# Designing a minibinder against ribosomal protein uS15

The site on bacterial small ribosomal subunit protein uS15 posed a mixed chemical problem. Its helices exposed leucine, valine and isoleucine side chains among many arginines, and the chain ended in a charged loop. A binder had to cover the nonpolar surface while leaving the nearby charges with water or polar partners.

Target sequence: MPYTGSKQEAIETLQNHEFDTGSTEVQIGVLTTRIVHLTEHLREHKHDHHSRRGLLKLVGKRGSLLRYLREKNPDRYSQVVTTLELRR

Starting sequence of the 89-residue helical binder: SEEEKAIKEMAEAFMNTDDGLDILETLLDSFDLSDPEDRKQYEWLFKVMLQYYKNLKEEIENAENPSEEDLKELKRLEEMIEKYKKKLQ

Backbone model:
């Protein structure tokens, strides 16, 4: 399920899982949607220092949640990164 | 140190996702060297980007039979490394 969809679609894709893991996965999806939009915004408004700092914070938080999910539930981590097209 | 750990974790945040390169390049293109505080804040981003490109370059250099496409990617990676070093100067 692509992160390029609406925030609601990302949330719905991830909500079908266990409570604690599901909350983390939903946050990763929401952050991915916000990261996509803010990255596109920054391409058009290169000198928007607030958006630049915001984008850094979002990437850092998503990275922390992805690291947490990978440690706690590697199978769900794999599903989330595949669904959001983040797999490397 | 705590600072080194934070840099490594942010490097992993960019390097471990498929969209990380695009995000990082967009951030570095927005960098304003005339703002001393932003310059100080973004020096570590150049370290992250350079490490990202070096890792990709090593993967190609360690391949036994690099394709023509791999060699074009290697040239691109070297150009990107130079681009971001130059922006820092």
């Amino acid at each position: 399920m692509p992160y390029t969809g609406s925030k609601q679609e990302a949330i719905e894709t991830l909500q079908n899982h266990e409570f604690d893991t599901g909350s983390t996965e939903v946050q990763i999806g929401v952050l991915t949607t916000r990261i996509v939009h803010l990255t596109e915004h920054l391409r058009e408004h290169k000198h928007d220092h607030h958006s630049r700092r915001g984008l850094l914070k979002l990437v850092g938080k998503r990275g922390s949640l992805l690291r947490y999910l990978r440690e706690k539930n590697p199978d769900r981590y794999s599903q989330v990164v595949t669904t959001l097209e983040l797999r490397r | 140190s705590e600072e080194e750990k934070a840099i490594k974790e942010m490097a992993e945040a960019f390097m471990n996702t498929d969209d990380g390169l695009d995000i990082l390049e967009t951030l570095l293109d927005s960098f304003d060297l005339s703002d001393p505080e932003d310059r100080k804040q973004y020096e570590w981003l150049f370290k992250v980007m350079l490490q990202y490109y070096k890792n990709l370059k090593e993967e190609i250099e360690n391949a036994e039979n690099p394709s023509e496409e791999d060699l074009k990617e290697l040239k691109r990676l070297e150009e990107m490394i130079e681009k971001y070093k130059k922006k820092l100067q």

Each candidate was made by substitution in the incumbent, the best design up to that point. All structures and effects on binding came from computation, and none was measured. Target residues are labelled as such, and all others belong to the binder.

## Helix 1 and the binder's loops

The first candidate carried Asn16Thr at the end of helix 1, where the asparagine had grazed target Arg70, Leu86 and Arg88. It scored far below the starting design. Threonine no longer reached target Arg70, and although Asp18 gained contact with target Arg87, Met10 left target Gly60 and Tyr42 left target Arg52. The cost may have come from these wider adjustments.

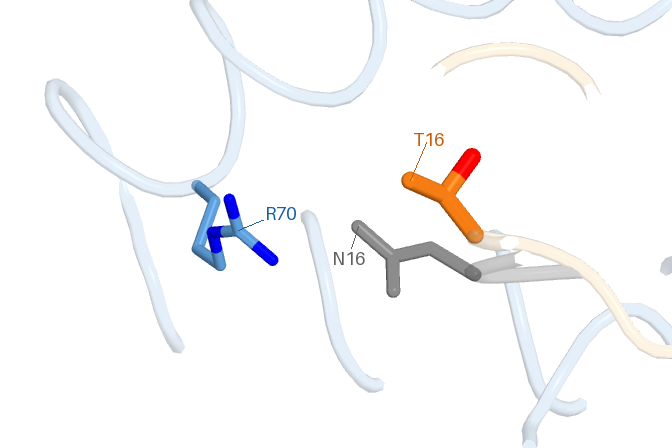
Asn16Thr beside target Arg70, with the old side chain in gray, the new one in orange and the target in blue. These views use one predicted model apiece and draw its polar contacts as dashes; some don't hold up in repeat predictions, and the text doesn't count them.

Asp18Pro changed a loop residue that lay against target Leu86 and shared a backbone hydrogen bond with it. Computed binding went down sharply, and the model gave no reliable placement. Proline lacks an amide hydrogen and restricts the backbone, either of which could have disrupted that pairing.

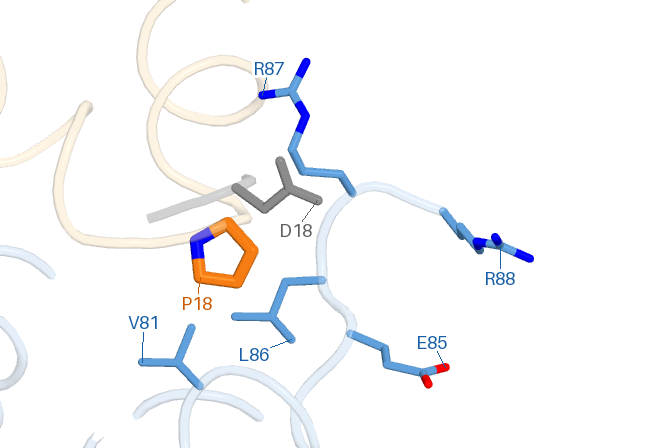
Asp18Pro with target Val81 and Glu85 through Arg88.

Asp18Ser replaced the same aspartate, together with Phe31Tyr in the loop after helix 2, where phenylalanine had only brushed target Arg52. The pair scored far above the starting design and became the incumbent. Ser18 kept the interactions with target Leu86 and added a hydrogen bond to the backbone of target Glu85, while Tyr31 settled against target Arg52. A small hydroxyl plausibly suited the target's terminal loop better than a carboxylate, but the gain could not be assigned to either substitution alone.

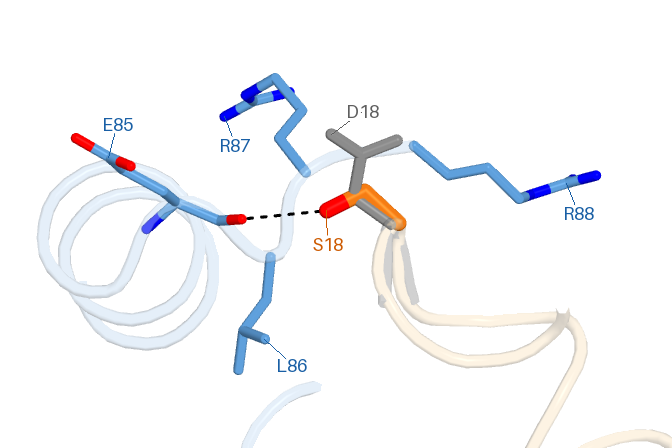
Asp18Ser beside target Glu85, Leu86, Arg87 and Arg88.

Asn16Thr was then tried in this new background, where the asparagine lightly touched target Tyr77, Leu86 and Arg88. The predicted effect was positive, and the substitution was kept. Thr16 rested against target Leu66, probably through its methyl group. That contact had been absent in the earlier attempt, suggesting that threonine's value depended on how the neighbouring loop sat.

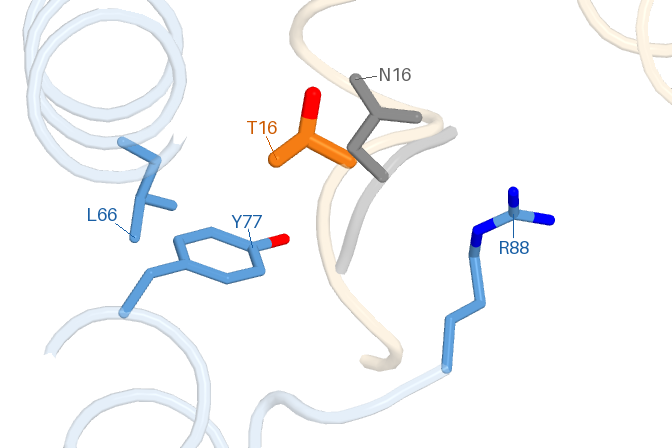
Asn16Thr among target Leu66, Tyr77 and Arg88.

Met10Phe and Thr16Asp altered a helix 1 methionine that skimmed target Leu56 and Gly60, and the threonine on target Leu66. This candidate fell far below the incumbent. Phe10 found no stable partner, and Asp16 traded the leucine contact for a salt bridge to target Arg70. Ala13, Met15 and Thr17 also lost packing, which the charge pair apparently could not offset.

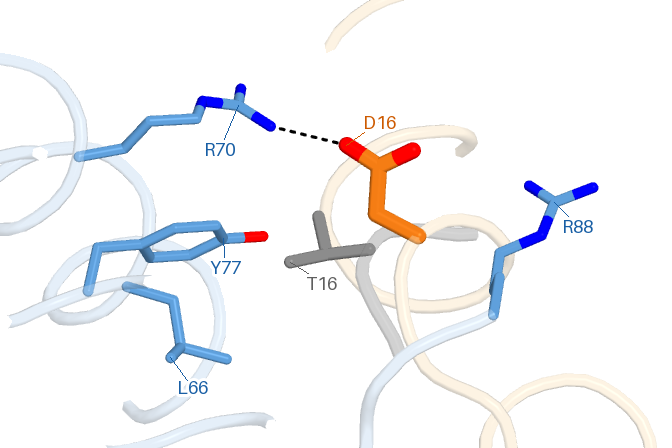
Thr16Asp with target Leu66, Arg70, Tyr77 and Arg88.

Ser18Tyr put an aromatic ring in place of the serine bonded to the backbone of target Glu85 and Leu86. The predicted effect was strongly negative, and no dependable bound arrangement emerged. The ring was probably hard to accommodate so close to the target's main chain.

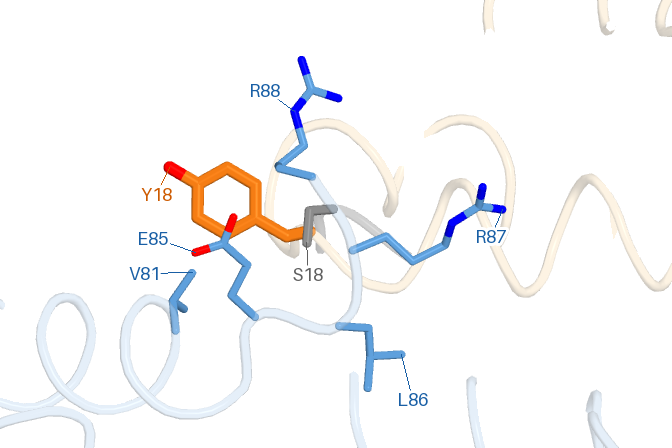
Ser18Tyr near target Val81 and Glu85 through Arg88.

Met15Gly removed a side chain lying against target Arg88, while Thr16Glu replaced the threonine on target Leu66. Together they drove computed binding far down. Gly15 retained the backbone hydrogen bond to target Arg88, and Glu16 both touched target Leu66 and paired with target Arg70. Lost methionine packing and glycine's poor helix propensity were plausible causes, though the glutamate could not be cleared.

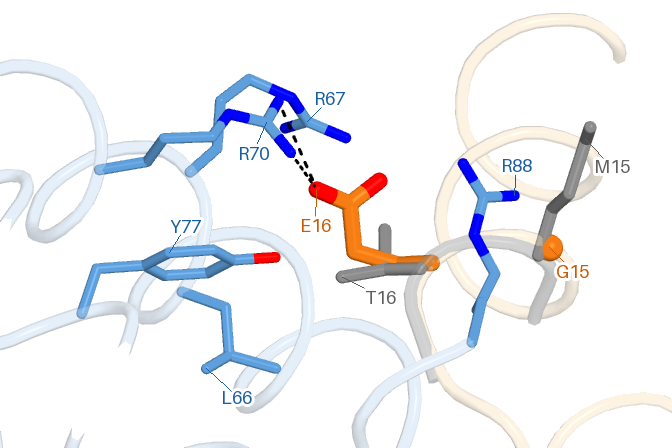
Met15Gly and Thr16Glu with target Leu66, Arg67, Arg70, Tyr77 and Arg88.

The next candidate combined Ser18Thr, at the contact with target Glu85 and Leu86, with Leu45Met in helix 3, where leucine had just reached target Leu56. It scored far below the incumbent. Thr18 preserved serine's bonds and also pressed on target Arg88, but Met15 lost its hold on that arginine, and Met45 made no lasting contact. The added methyl group may have crowded the loop, although its effect was not isolated.

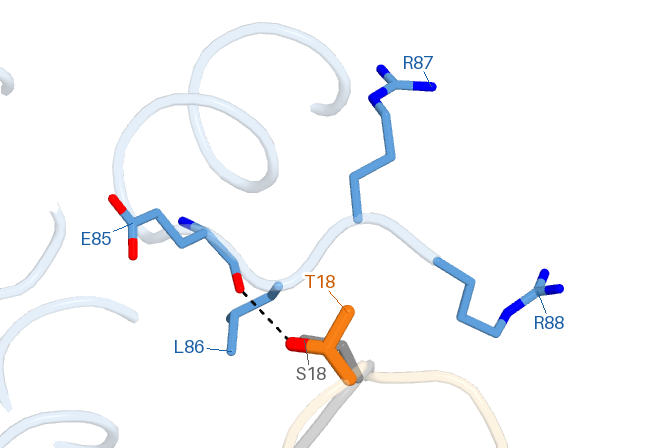
Ser18Thr beside target Glu85 through Arg88.

Thr17Trp came with Glu59Gln. The loop threonine had hydrogen-bonded to target Arg62 and touched target Leu86, and the helix 3 glutamate had formed a salt bridge with target Arg88. Computed binding dropped steeply. Trp17 reached target Gly63, Leu66 and Leu86 and bonded to target Tyr77, but the binder shifted and those arginine interactions vanished. The new surface seemingly did not repay the lost polar contacts.

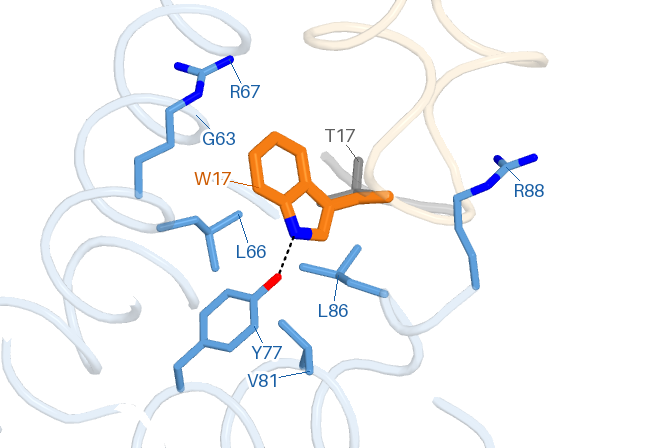
Thr17Trp among target Gly63, Leu66, Tyr77 and Leu86.

Asp32Ser shortened a loop residue that leaned on target His47. The predicted effect was large and negative. Ser32 had no persistent contact, and distant packing by Met15 and Thr17 loosened, despite gains at Glu12 and Leu45. Losing both the histidine contact and a negative charge near a basic surface may have been responsible.

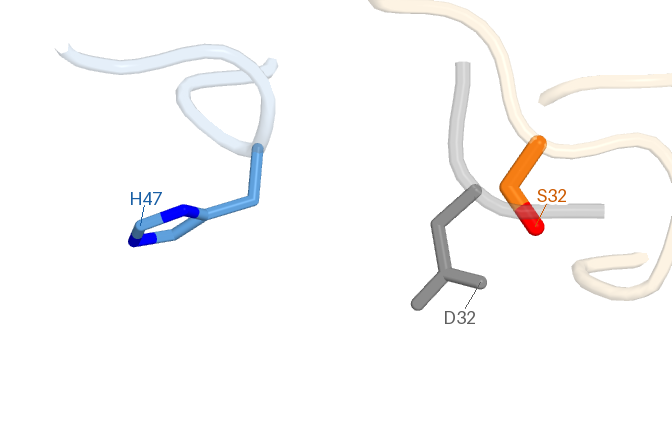
Asp32Ser next to target His47.

## The central nonpolar patch and its surroundings

Phe14Ser removed the helix 1 ring that covered target Leu56 and Val59, and Tyr31Phe reverted the residue lying on target Arg52. The candidate scored far below the incumbent. Phe31 still met the arginine, whereas Ser14 scarcely reached target Val59, and Ala13 lost that valine too. Uncovering the nonpolar patch seemed the likelier cause, though the reversion may have contributed.

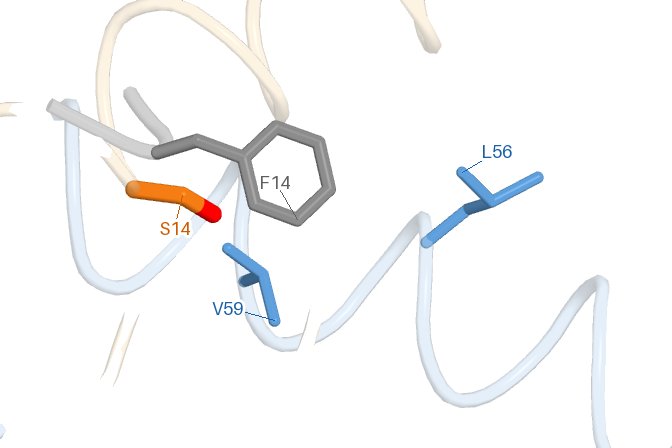
Phe14Ser over target Leu56 and Val59.

Ser18Trp again replaced the serine paired with target Glu85 and Leu86. Computed binding went far down, and the binder could not be placed with confidence. As with tyrosine, bulk probably interfered with the close approach of the two backbones.

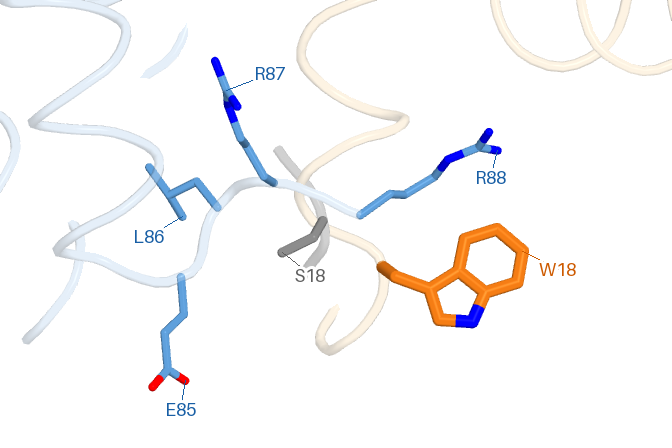
Ser18Trp with target Glu85 through Arg88.

Ala13Leu enlarged a helix 1 residue in contact with target Val59. Its predicted effect was strongly negative. Leucine touched the same valine, but Phe14 lost target Leu56, and Met15 and Thr17 lost packing against target Arg88 and Arg62, respectively. The larger side chain may have wedged the helix away from the surface.

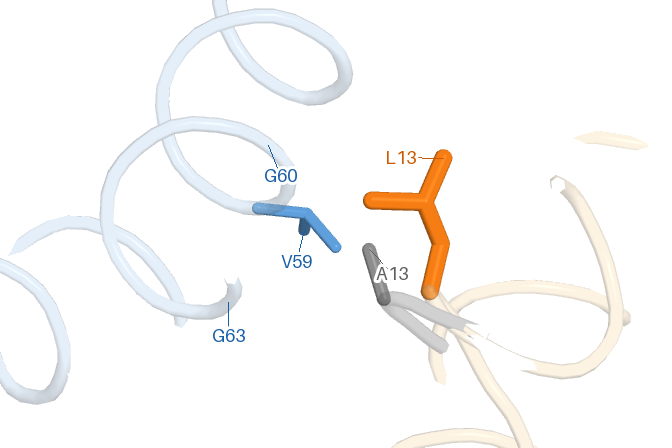
Ala13Leu facing target Val59, Gly60 and Gly63.

## Helices 2 and 3 and the rim of the interface

Glu61Asp shortened a helix 3 residue with no regular target contact. Computed binding went up, and this candidate became the incumbent. Asp61 also stayed clear of the target. Elsewhere, Thr26 gained packing with target Arg43, Ser30 a backbone hydrogen bond to target His47, and Asp70 a salt bridge to target Arg88, while Asp22 lost its bridge to target Arg43. An indirect adjustment was possible, but no contact at position 61 explained the gain.

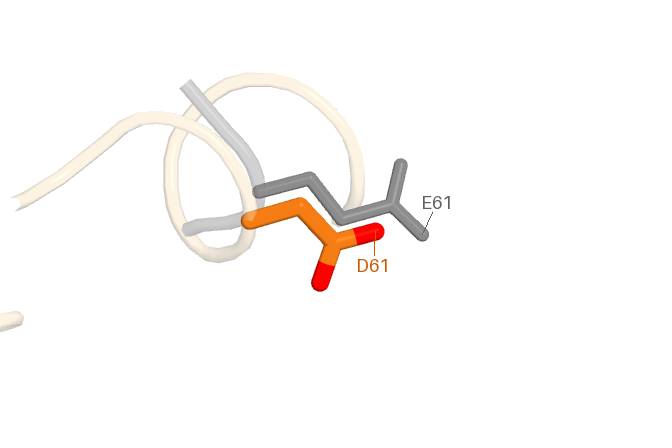
Glu61Asp, with no target residue near enough to be drawn.

Met10Ser trimmed the helix 1 methionine that now rested on target Gly60. The candidate scored about level with the incumbent and was not adopted. Serine made no sustained contact, so the methionine's packing appeared dispensable.

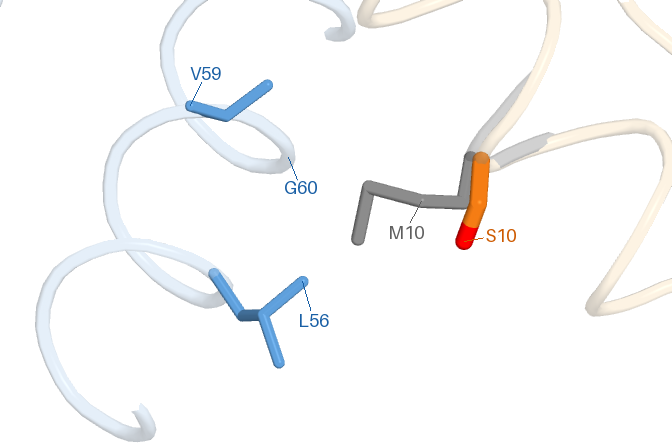
Met10Ser near target Leu56, Val59 and Gly60.

Leu27Gln and Ser30Trp both fell in helix 2. The leucine had contacted target Arg52, Leu55 and Leu56, while the serine sat against target Leu42 and Lys46 and made backbone hydrogen bonds to target His47 and Arg52. Computed binding fell heavily. Gln27 lost target Leu55, Trp30 lay against target His49 and Arg52 instead, and Ile23 and Thr26 lost some packing. Added polarity at one position, bulk at the other, or both probably unsettled the helix.

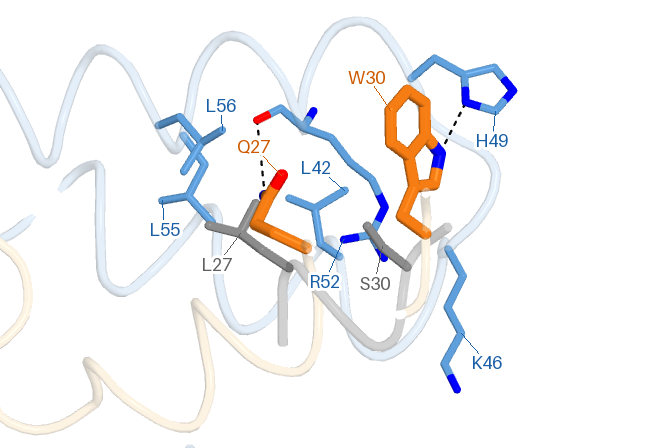
Leu27Gln and Ser30Trp with target Leu42, Lys46, His49, Arg52, Leu55 and Leu56.

Thr16Met and Tyr31Val changed the residues on target Leu66 and Arg52, respectively. The predicted effect was about neutral, so the incumbent stayed. Met16 spread across target Gly63, Leu66 and Arg67, and Val31 kept the arginine contact. Both positions may have tolerated other side chains that preserved packing, or opposing effects may have cancelled.

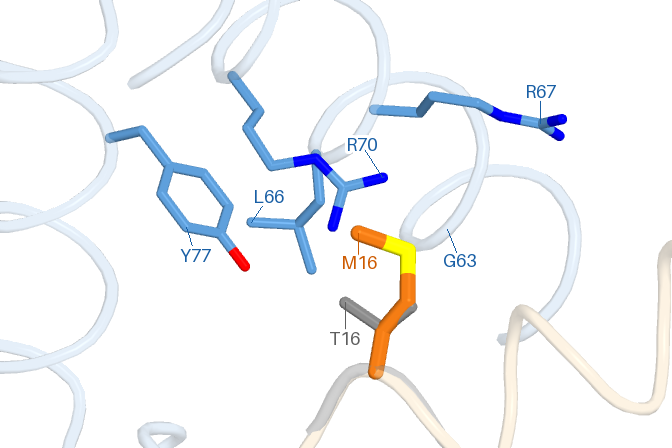
Thr16Met among target Gly63, Leu66, Arg67, Arg70 and Tyr77.

Ser18Phe, at the contact with target Glu85 and Leu86, was paired with Thr26Gln in helix 2, where threonine touched target Thr39, Leu42 and Arg43 and hydrogen-bonded to that arginine. The result scored far below the incumbent. Phe18 still touched target Leu86 but lost serine's hydrogen bonds. Gln26 bonded to the backbone of target Leu42, giving up target Thr39 and the arginine bond. Either loss of fit could have explained the drop.

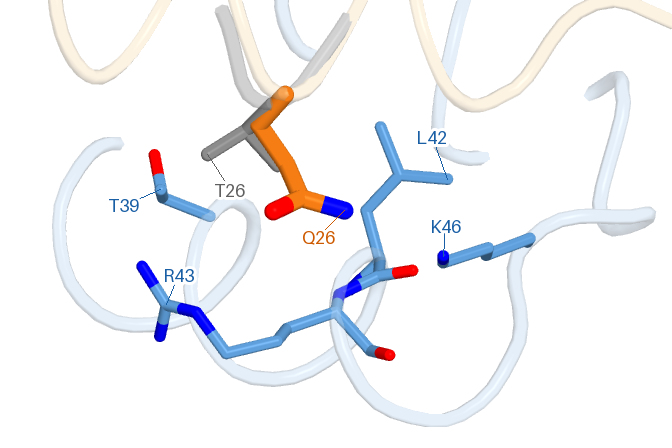
Thr26Gln beside target Thr39, Leu42, Arg43 and Lys46.

Ser18Tyr was retried at the serine bonded to target Glu85 and Leu86, now with Asp29Ser at a helix 2 residue that grazed target Lys46. Computed binding went down. Ser29 remained marginal, and Tyr18 lay on target Glu85 without serine's hydrogen bonds. New interactions of Thr16, Asp70 and Glu73 with target Arg87 suggested that the target's tail could adapt to a ring, though only at a cost.

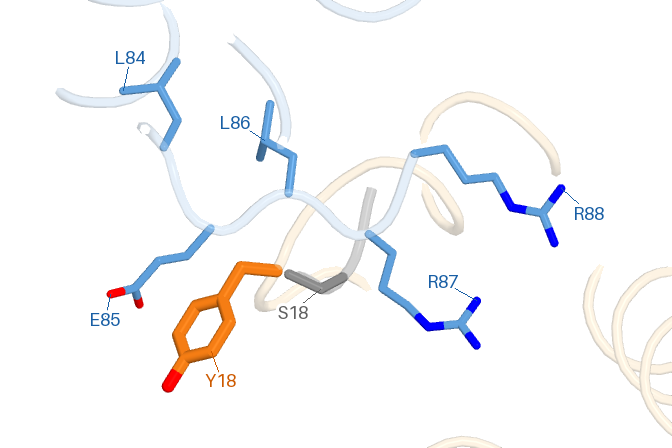
Ser18Tyr with target Leu84 through Arg88.

## The interface as a whole

The best design was the Glu61Asp candidate, which also carried Asn16Thr, Asp18Ser and Phe31Tyr. It scored far above the starting design, and its interface was predicted with confidence.

Final sequence: SEEEKAIKEMAEAFMTTSDGLDILETLLDSYDLSDPEDRKQYEWLFKVMLQYYKNLKEEIDNAENPSEEDLKELKRLEEMIEKYKKKLQ

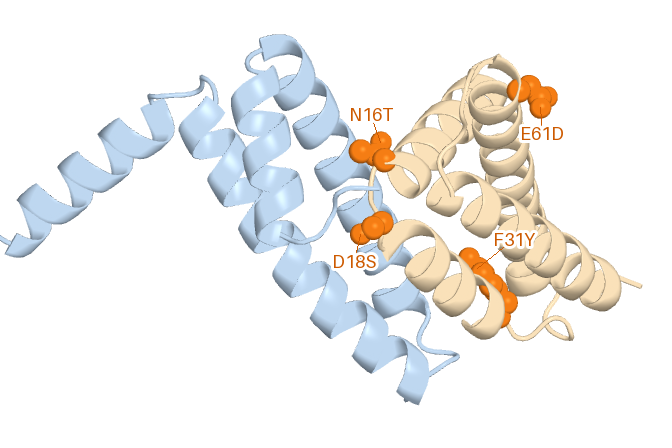
The final complex, with the target in pale blue, the binder in pale orange and side chains that differ from the start as orange spheres.

The predictions favored a nonpolar centre, with Phe14, Ile23 and Leu27 covering target Leu55, Leu56 and Val59, and a small Ala13 beside them. Compact Thr26 and Ser30 seated helix 2 against target Leu42. Near the target's tail, the preferred arrangement had Thr17 bonded to target Arg62, Met15 against target Arg88, and a small serine at position 18 bonded to the backbone of target Glu85 and Leu86. Position 16 fared best with an uncharged side chain reaching target Leu66, and position 31 with one lying against target Arg52.

Acidic residues complemented the basic rim, with Asp38 at target Arg52, Glu12 at target Arg67 and Arg70, and Glu59, Asp70 and Glu73 around target Arg88. Asp32 was also worth keeping. The predictions argued against proline or aromatic rings at position 18 and extra bulk at 13. With less certainty, because the substitutions came in pairs, they disfavored polar residues at 14 and 27, tryptophan at 17 and 30, and new salt bridges gained at the expense of existing packing.